Researcher: The target is a polyketide cyclase from Streptomycetaceae: MWNHEVSAEGAVSVSAVWERYVDLATWPQWNPGTTKVELKGPFASGTEGVITNGYGEVPFTLTAVVDQQSFVMESPVNETVLLRTSCRVEAAGDGARITHRVELDGAGAEELGNQMGETLSKNLTDGVTTLSAAG

The starting minibinder is: ESAALKRARVFINNPEAVLVIGTLLSPEDFEQMLKDLIAMFEELLRSGEVTDERERRAIRRLIRALKRRLRKVQRYIRREYRRRGIPPPHQ

Predicted complex (target, then binder):
């Protein structure tokens, strides 16, 4: 398994960040690889969706949703490799701390993760920084 | 075996992987990653490390697929910069 996690804190409220997570139209503002996100149902565990990045479409499933706290989405790369993204928000002082985590699980996950390297860290950091500033 | 060969085998065995990990990166960073992969795999073929012809053909197919993806990303970037009325950062 390969993984990377970033966090940011800001004056933003937990509920404000959560509203950005569940409002799919906002995702391009804080999720750098995303042009559009669509769900085939409610923002809830088990719902399938598609991320569009301007040059392709990638299906995903929401595999966990804890209201006002966190969600997880998973995209199978094939039979052997899984991409899992976790987004969570928690109260921190008078504001919030936002943590985004990417995991690649399966055969070849380390090589895929190493290819992205520090570039993924930069892209994830831009996302949490944007969300933390939205207050 | 080299890091390049290990990585080539991962992408050969996981043809959708490049698109999936591309969702994690800005278009510009994804473009650069594609360029880096193409260069790495072209050097792998030149190096002589891969002697099995079936594997060499698979790597050549991988390179062609990456180049097709690169062209799509470059077209997307050009459209987005044109839409915003600014010159592309890498002509």
């Amino acid at each position: 398994m390969w993984n990377h996690e970033v966090s940011a804190e800001g004056a933003v409220s937990v509920s404000a960040v959560w509203e950005r997570y569940v409002d799919l139209a906002t995702w391009p503002q804080w999720n750098p690889g995303t042009t559009k996100v669509e769900l085939k149902g409610p923002f809830a565990s088990g719902t399938e969706g598609v991320i569009t990045n301007g040059y392709g479409e990638v299906p995903f499933t929401l595999t966990a949703v804890v209201d006002q706290q966190s969600f997880v989405m998973e995209s199978p790369v094939n039979e052997t490799v899984l991409l899992r993204t976790s987004c969570r928000v928690e109260a921190a002082g008078d504001g919030a701390r936002i943590t985004h985590r990417v995991e690649l699980d399966g055969a070849g996950a380390e090589e895929l993760g190493n290819q992205m390297g520090e570039t993924l860290s930069k892209n994830l950091t831009d996302g949490v920084t944007t969300l933390s500033a939205a207050g | 075996e080299s890091a390049a060969l290990k990585r080539a085998r991962v992408f050969i065995n996981n043809p959708e992987a490049v698109l999936v990990i591309g969702t994690l990166l800005s278009p510009e960073d994804f473009e650069q990653m594609l360029k880096d992969l193409i260069a790495m795999f072209e050097e792998l073929l030149r190096s002589g490390e891969v002697t099995d012809e079936r594997e060499r053909r698979a790597i050549r197919r991988l390179i062609r697929a990456l180049k097709r993806r690169l062209r799509k990303v470059q077209r997307y970037i050009r459209r987005e910069y044109r839409r915003r009325g600014i010159p592309p950062p890498h002509q």

Modeller: Every structure and effect on binding here is computed, not measured.

Researcher: Is predicted binding better after the binder change M33F, or not?

Modeller: Not better; about unchanged, so the start remains the incumbent. Met33, in the binder's third helix, rests against target Gln115, which phenylalanine only grazes. The binder's first helix gains contacts with Gln115 but loses others, perhaps an even trade.

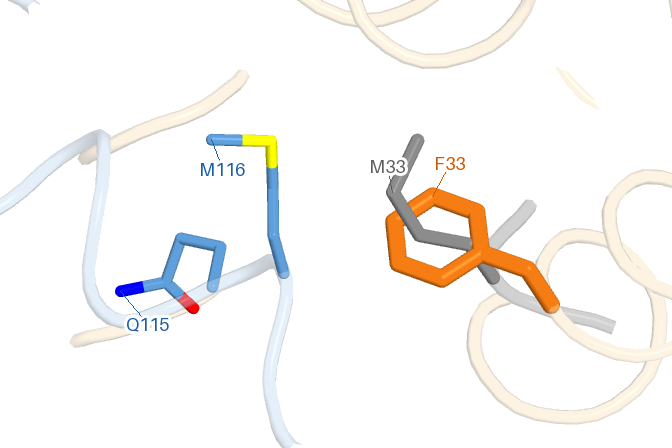
M33F is shown near target Gln115 and Met116, with the old side chain gray, the new orange and target residues blue. The close-ups each come from a single predicted structure, whose polar contacts are dashed; the text counts only contacts that most of the models share.

Researcher: How would you tag the S26T design: better, worse or tie?

Modeller: Predicted better, and it becomes the incumbent. This loop residue keeps its backbone hydrogen bond to target Asn123 and now also touches target Pro32. Threonine's extra methyl group plausibly supplies that packing.

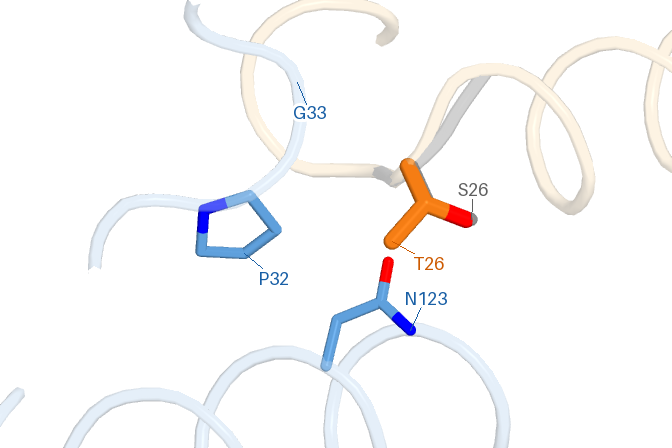
S26T is shown with target Pro32, Gly33 and Asn123.

Researcher: Would the M40L design bind better or worse than the incumbent?

Modeller: Far worse, by prediction. Met40, in the binder's third helix, brushes target Gln115, while leucine makes no lasting contact. Binder Glu16 also leaves target Val77, but these small losses hardly explain the drop.

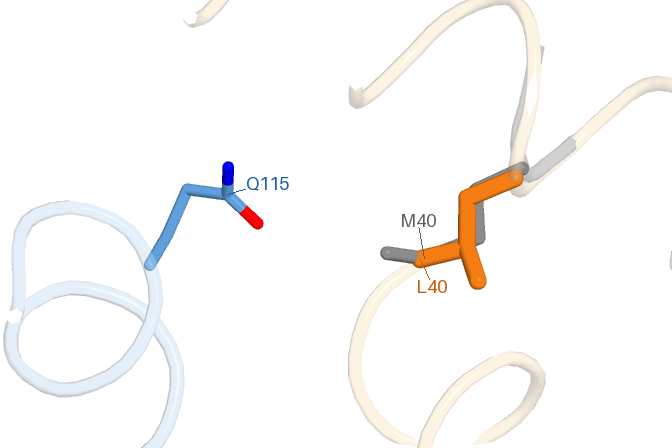
M40L is shown beside target Gln115.

Researcher: Is the Q74E design predicted to be the better binder?

Modeller: No, predicted worse. Neither glutamine nor the negatively charged glutamate holds a target contact from this fourth-helix position. Binder Glu16 again parts from target Val77, but the cause is unclear.

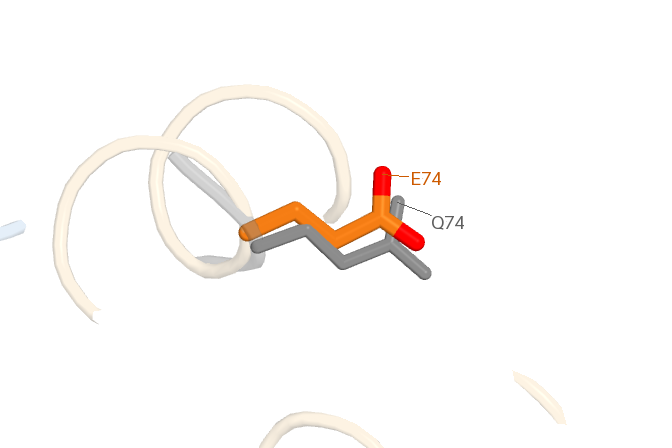
Q74E is shown, with no target residue close enough to draw.

Researcher: Does predicted binding improve with F30Y and M40L together?

Modeller: No, it's far worse. Either ring at binder position 30, in the third helix, lies against target Tyr55, while Leu40 again loses the light touch on target Gln115. M40L alone already costs heavily, and tyrosine doesn't rescue it.

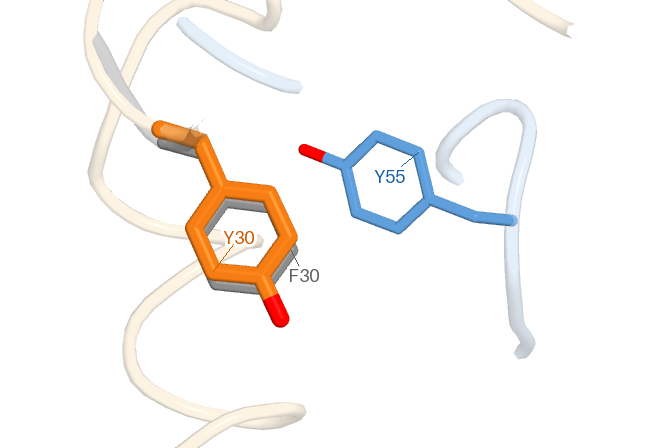
F30Y is shown beside target Tyr55.

Researcher: Better, worse or tie for G22T?

Modeller: Predicted far worse. Gly22, in the binder's second helix, skims target Asn53 and Tyr55. Threonine hydrogen-bonds to the former and leans on the latter, but binder Leu19 loses target Gly56 and Val58. A branched side chain may crowd this close approach and displace the helix.

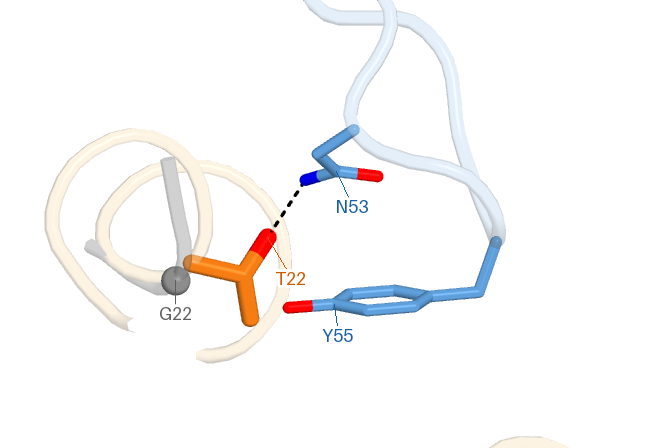
G22T is shown with target Asn53 and Tyr55.

Researcher: Would L37N with R79L bind better or worse than the incumbent?

Modeller: Worse, as modelled. In the binder's third helix, Asn37 replaces leucine's packing against target Gln115 with a hydrogen bond. In the fourth, Leu79 gives up arginine's faint contact with target Gly54. Either change could be responsible.

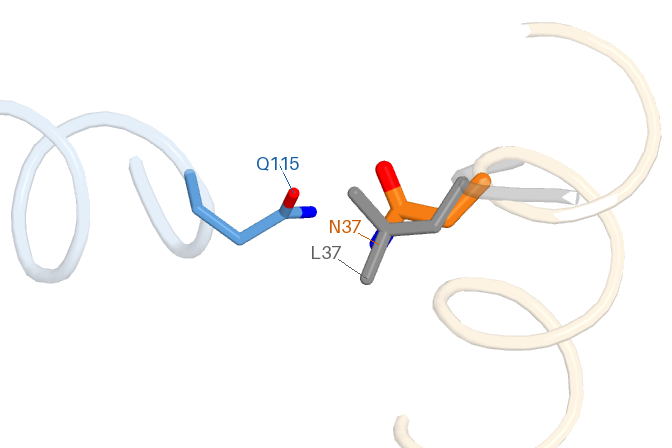
L37N is shown beside target Gln115.

Researcher: Is the L37R design predicted to be the better binder?

Modeller: No, predicted far worse. Where leucine simply nestles against target Gln115, arginine hydrogen-bonds to its side chain and backbone. Binder Arg7, however, loses its own bond to Gln115 and its salt bridge to target Glu111. The arginines may compete, so new hydrogen bonds needn't be a net gain.

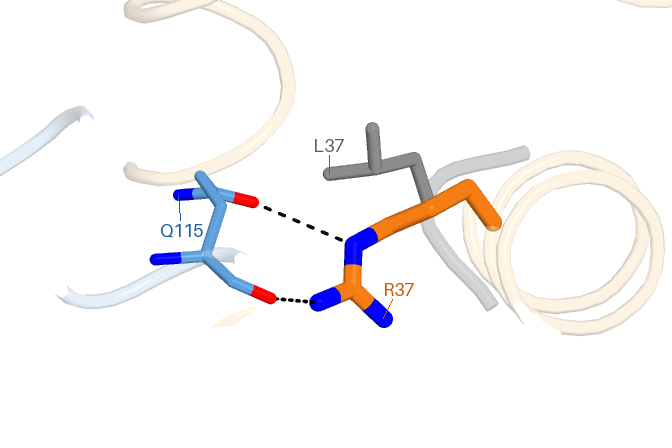
L37R is shown beside target Gln115.

Researcher: Is binding expected to be better after R7F and F11L?

Modeller: No, far worse. In the binder's first helix, Phe7 spreads over target Glu111, Leu112, Gln115 and Met116, but cannot make arginine's salt bridge or hydrogen bond. The smaller Leu11 scarcely reaches target Leu112, which Phe11 contacts fully. The two effects can't be separated.

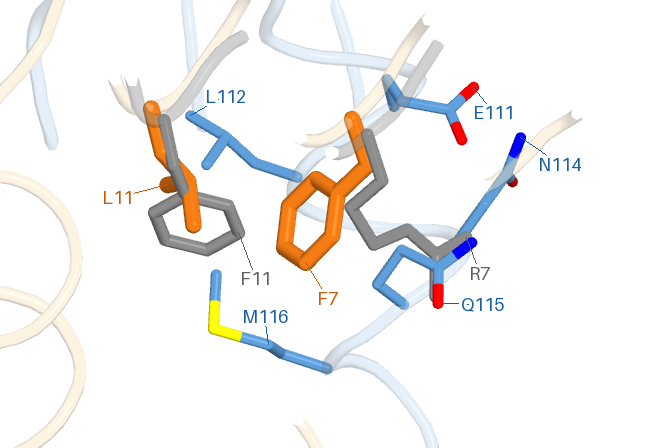
R7F and F11L are shown with target Glu111, Leu112, Gln115 and Met116.

Researcher: Which tag fits A17G with P87H: better, worse or tie?

Modeller: Predicted better, so both join Thr26 in the incumbent. Ala17, in the binder's second helix, sits against target Leu112; glycine merely grazes target Val77. Removing the methyl may let the first helix resettle: binder Ala3 now reaches target Glu111, and binder Arg7 swaps its salt bridge for a bond to that residue's backbone. Loop position 87 has no stable target contact either way, but neither change is tested alone.

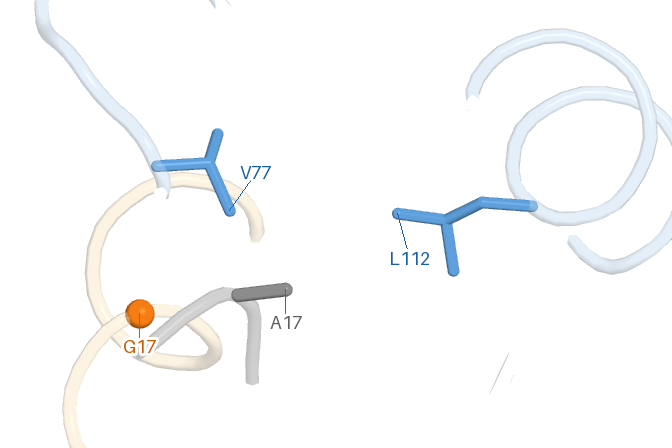
A17G is shown with target Val77 and Leu112.

Researcher: Would G17A with Y76H bind better or worse than this incumbent?

Modeller: Far worse, by prediction. Binder Ala17 regains target Leu112, and several first-helix contacts revert. In the fourth helix, His76 meets target Gly54 and Tyr55 as tyrosine does. That fits a preference for glycine at 17, though histidine's smaller, more polar ring could also matter.

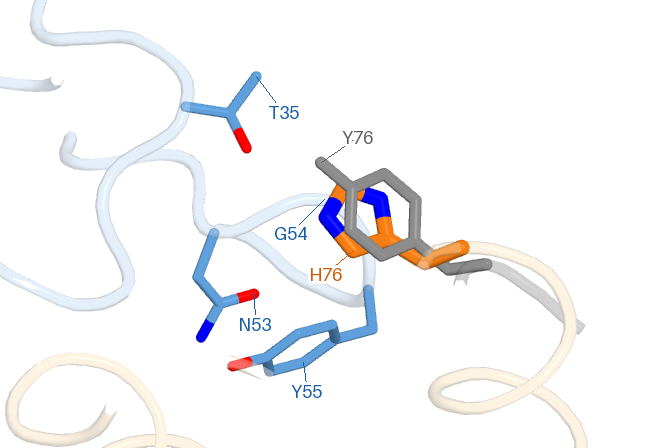
Y76H is shown with target Thr35, Asn53, Gly54 and Tyr55.

Researcher: Is the design with R7I and T26N predicted to be the better binder?

Modeller: Yes, predicted better, and it becomes the incumbent. Binder Ile7 forgoes arginine's hydrogen bonds but fits against target Glu111, Leu112 and Gln115. Binder Asn26 keeps little of threonine's faint contact pattern, instead bonding to target Asn123 through both backbone and side chain. Nonpolar packing beside a leucine and pairing between amides could both help.

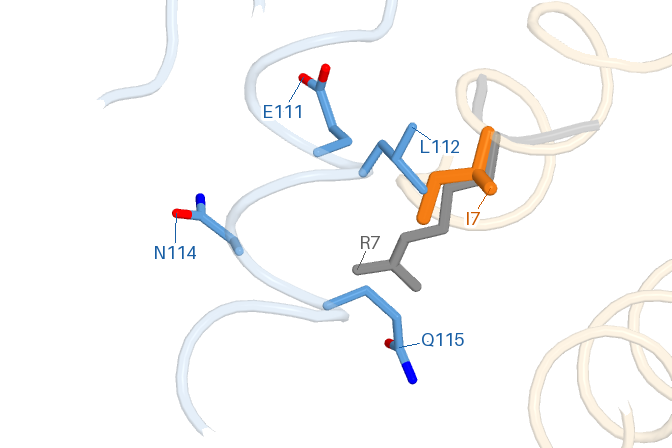
R7I is shown with target Glu111, Leu112, Asn114 and Gln115.

Researcher: Is predicted binding better after K6H and N26V, or not?

Modeller: Not better; about unchanged, so the incumbent stays. In the binder's first helix, His6 still touches target Glu111 but lacks lysine's salt bridge. Binder Val26 keeps the backbone bond to target Asn123 and exchanges the side-chain bond for contact with target Pro32, which may compensate.

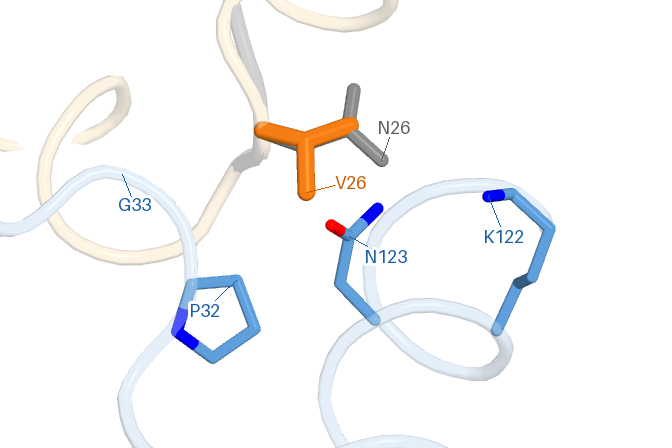
N26V is shown with target Pro32, Gly33, Lys122 and Asn123.

Researcher: Better, worse or tie for K6G with L25R?

Modeller: Predicted worse. Binder Gly6 loses both packing and salt bridge with target Glu111. Leu25, in the binder's loop, lies against target Thr119, Leu120 and Asn123; arginine instead hydrogen-bonds to Thr119 and the backbone of target Met116. Glycine may loosen the helix, or arginine's charge may suit this partly nonpolar patch poorly.

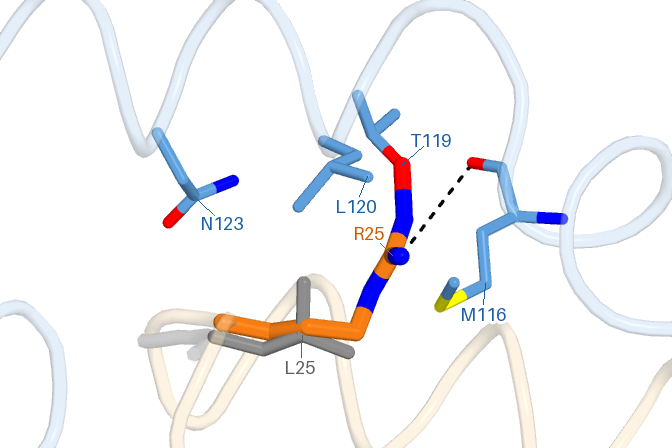
L25R is shown with target Met116, Thr119, Leu120 and Asn123.

Researcher: Would K6L with R69I bind better or worse than the incumbent?

Modeller: Neither; it's predicted about the same and isn't kept. Binder Leu6 touches target Glu111 without the salt bridge, and Ile69, in the fourth helix, loses arginine's hydrogen bond to the backbone of target Tyr55. These polar links appear dispensable, perhaps because water competes for them.

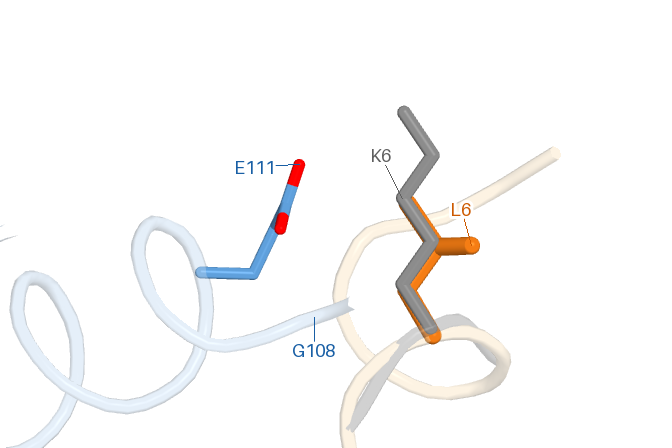
K6L is shown with target Gly108 and Glu111.

Researcher: Is the design with P27Y and M33V predicted to be the better binder?

Modeller: No, predicted comparable, and the incumbent stands. Both third-helix positions keep their partners: 27 against target Tyr55, and 33 against target Met116. They seem to tolerate different sizes of side chain.

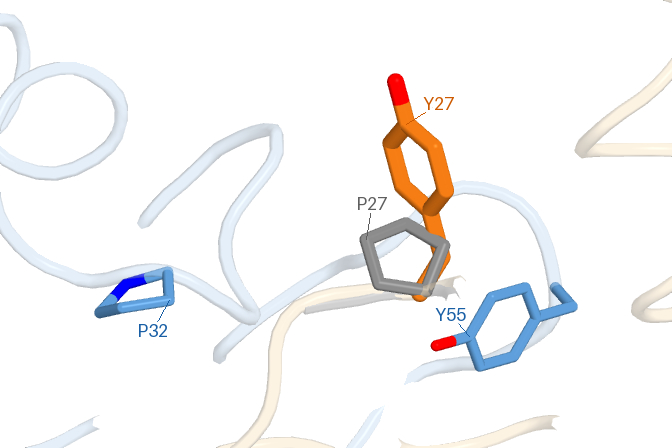
P27Y is shown with target Pro32 and Tyr55.

Researcher: Which design is best overall?

Modeller: The one carrying R7I, A17G, S26N and P87H relative to the start. It is predicted to bind far better, with a confidently modelled interface: ESAALKIARVFINNPEGVLVIGTLLNPEDFEQMLKDLIAMFEELLRSGEVTDERERRAIRRLIRALKRRLRKVQRYIRREYRRRGIHPPHQ

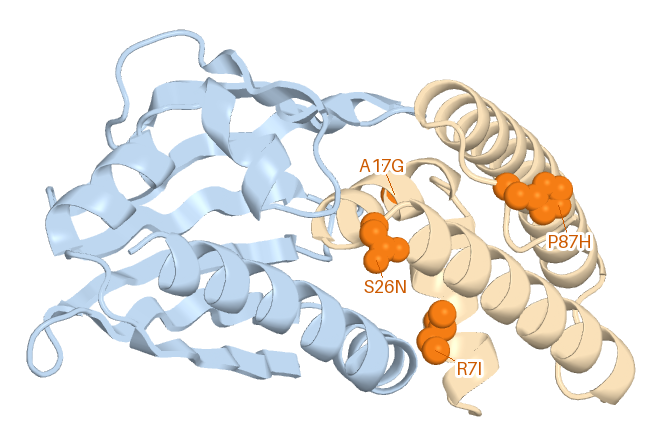
The final complex is shown with the target pale blue, the binder pale orange and side chains that differ from the start as orange spheres.

Researcher: What does this target want from a binder?

Modeller: The predictions favor a nonpolar center, with binder Val20, Ile21, Leu24 and Leu25 covering target Val58, Leu83, Val102, Leu104, Leu112 and Leu120. Binder Ile7 and Phe11 flank target Leu112, while the rings of binder Phe30 and Tyr76 meet target Tyr55. Binder Asp29 pairs with target Lys122. Much of this rests on modelled contacts rather than isolated changes.

At binder position 26, they favor a backbone bond to target Asn123 plus a side chain that adds packing or another hydrogen bond. They also favor Gly22, Met40, Leu37 and probably Gly17, while positions 6, 27, 33 and 69 look more tolerant. They disfavor threonine at 22, leucine at 40, glutamate at 74 and arginine at 37, and they caution against new hydrogen bonds that displace existing contacts.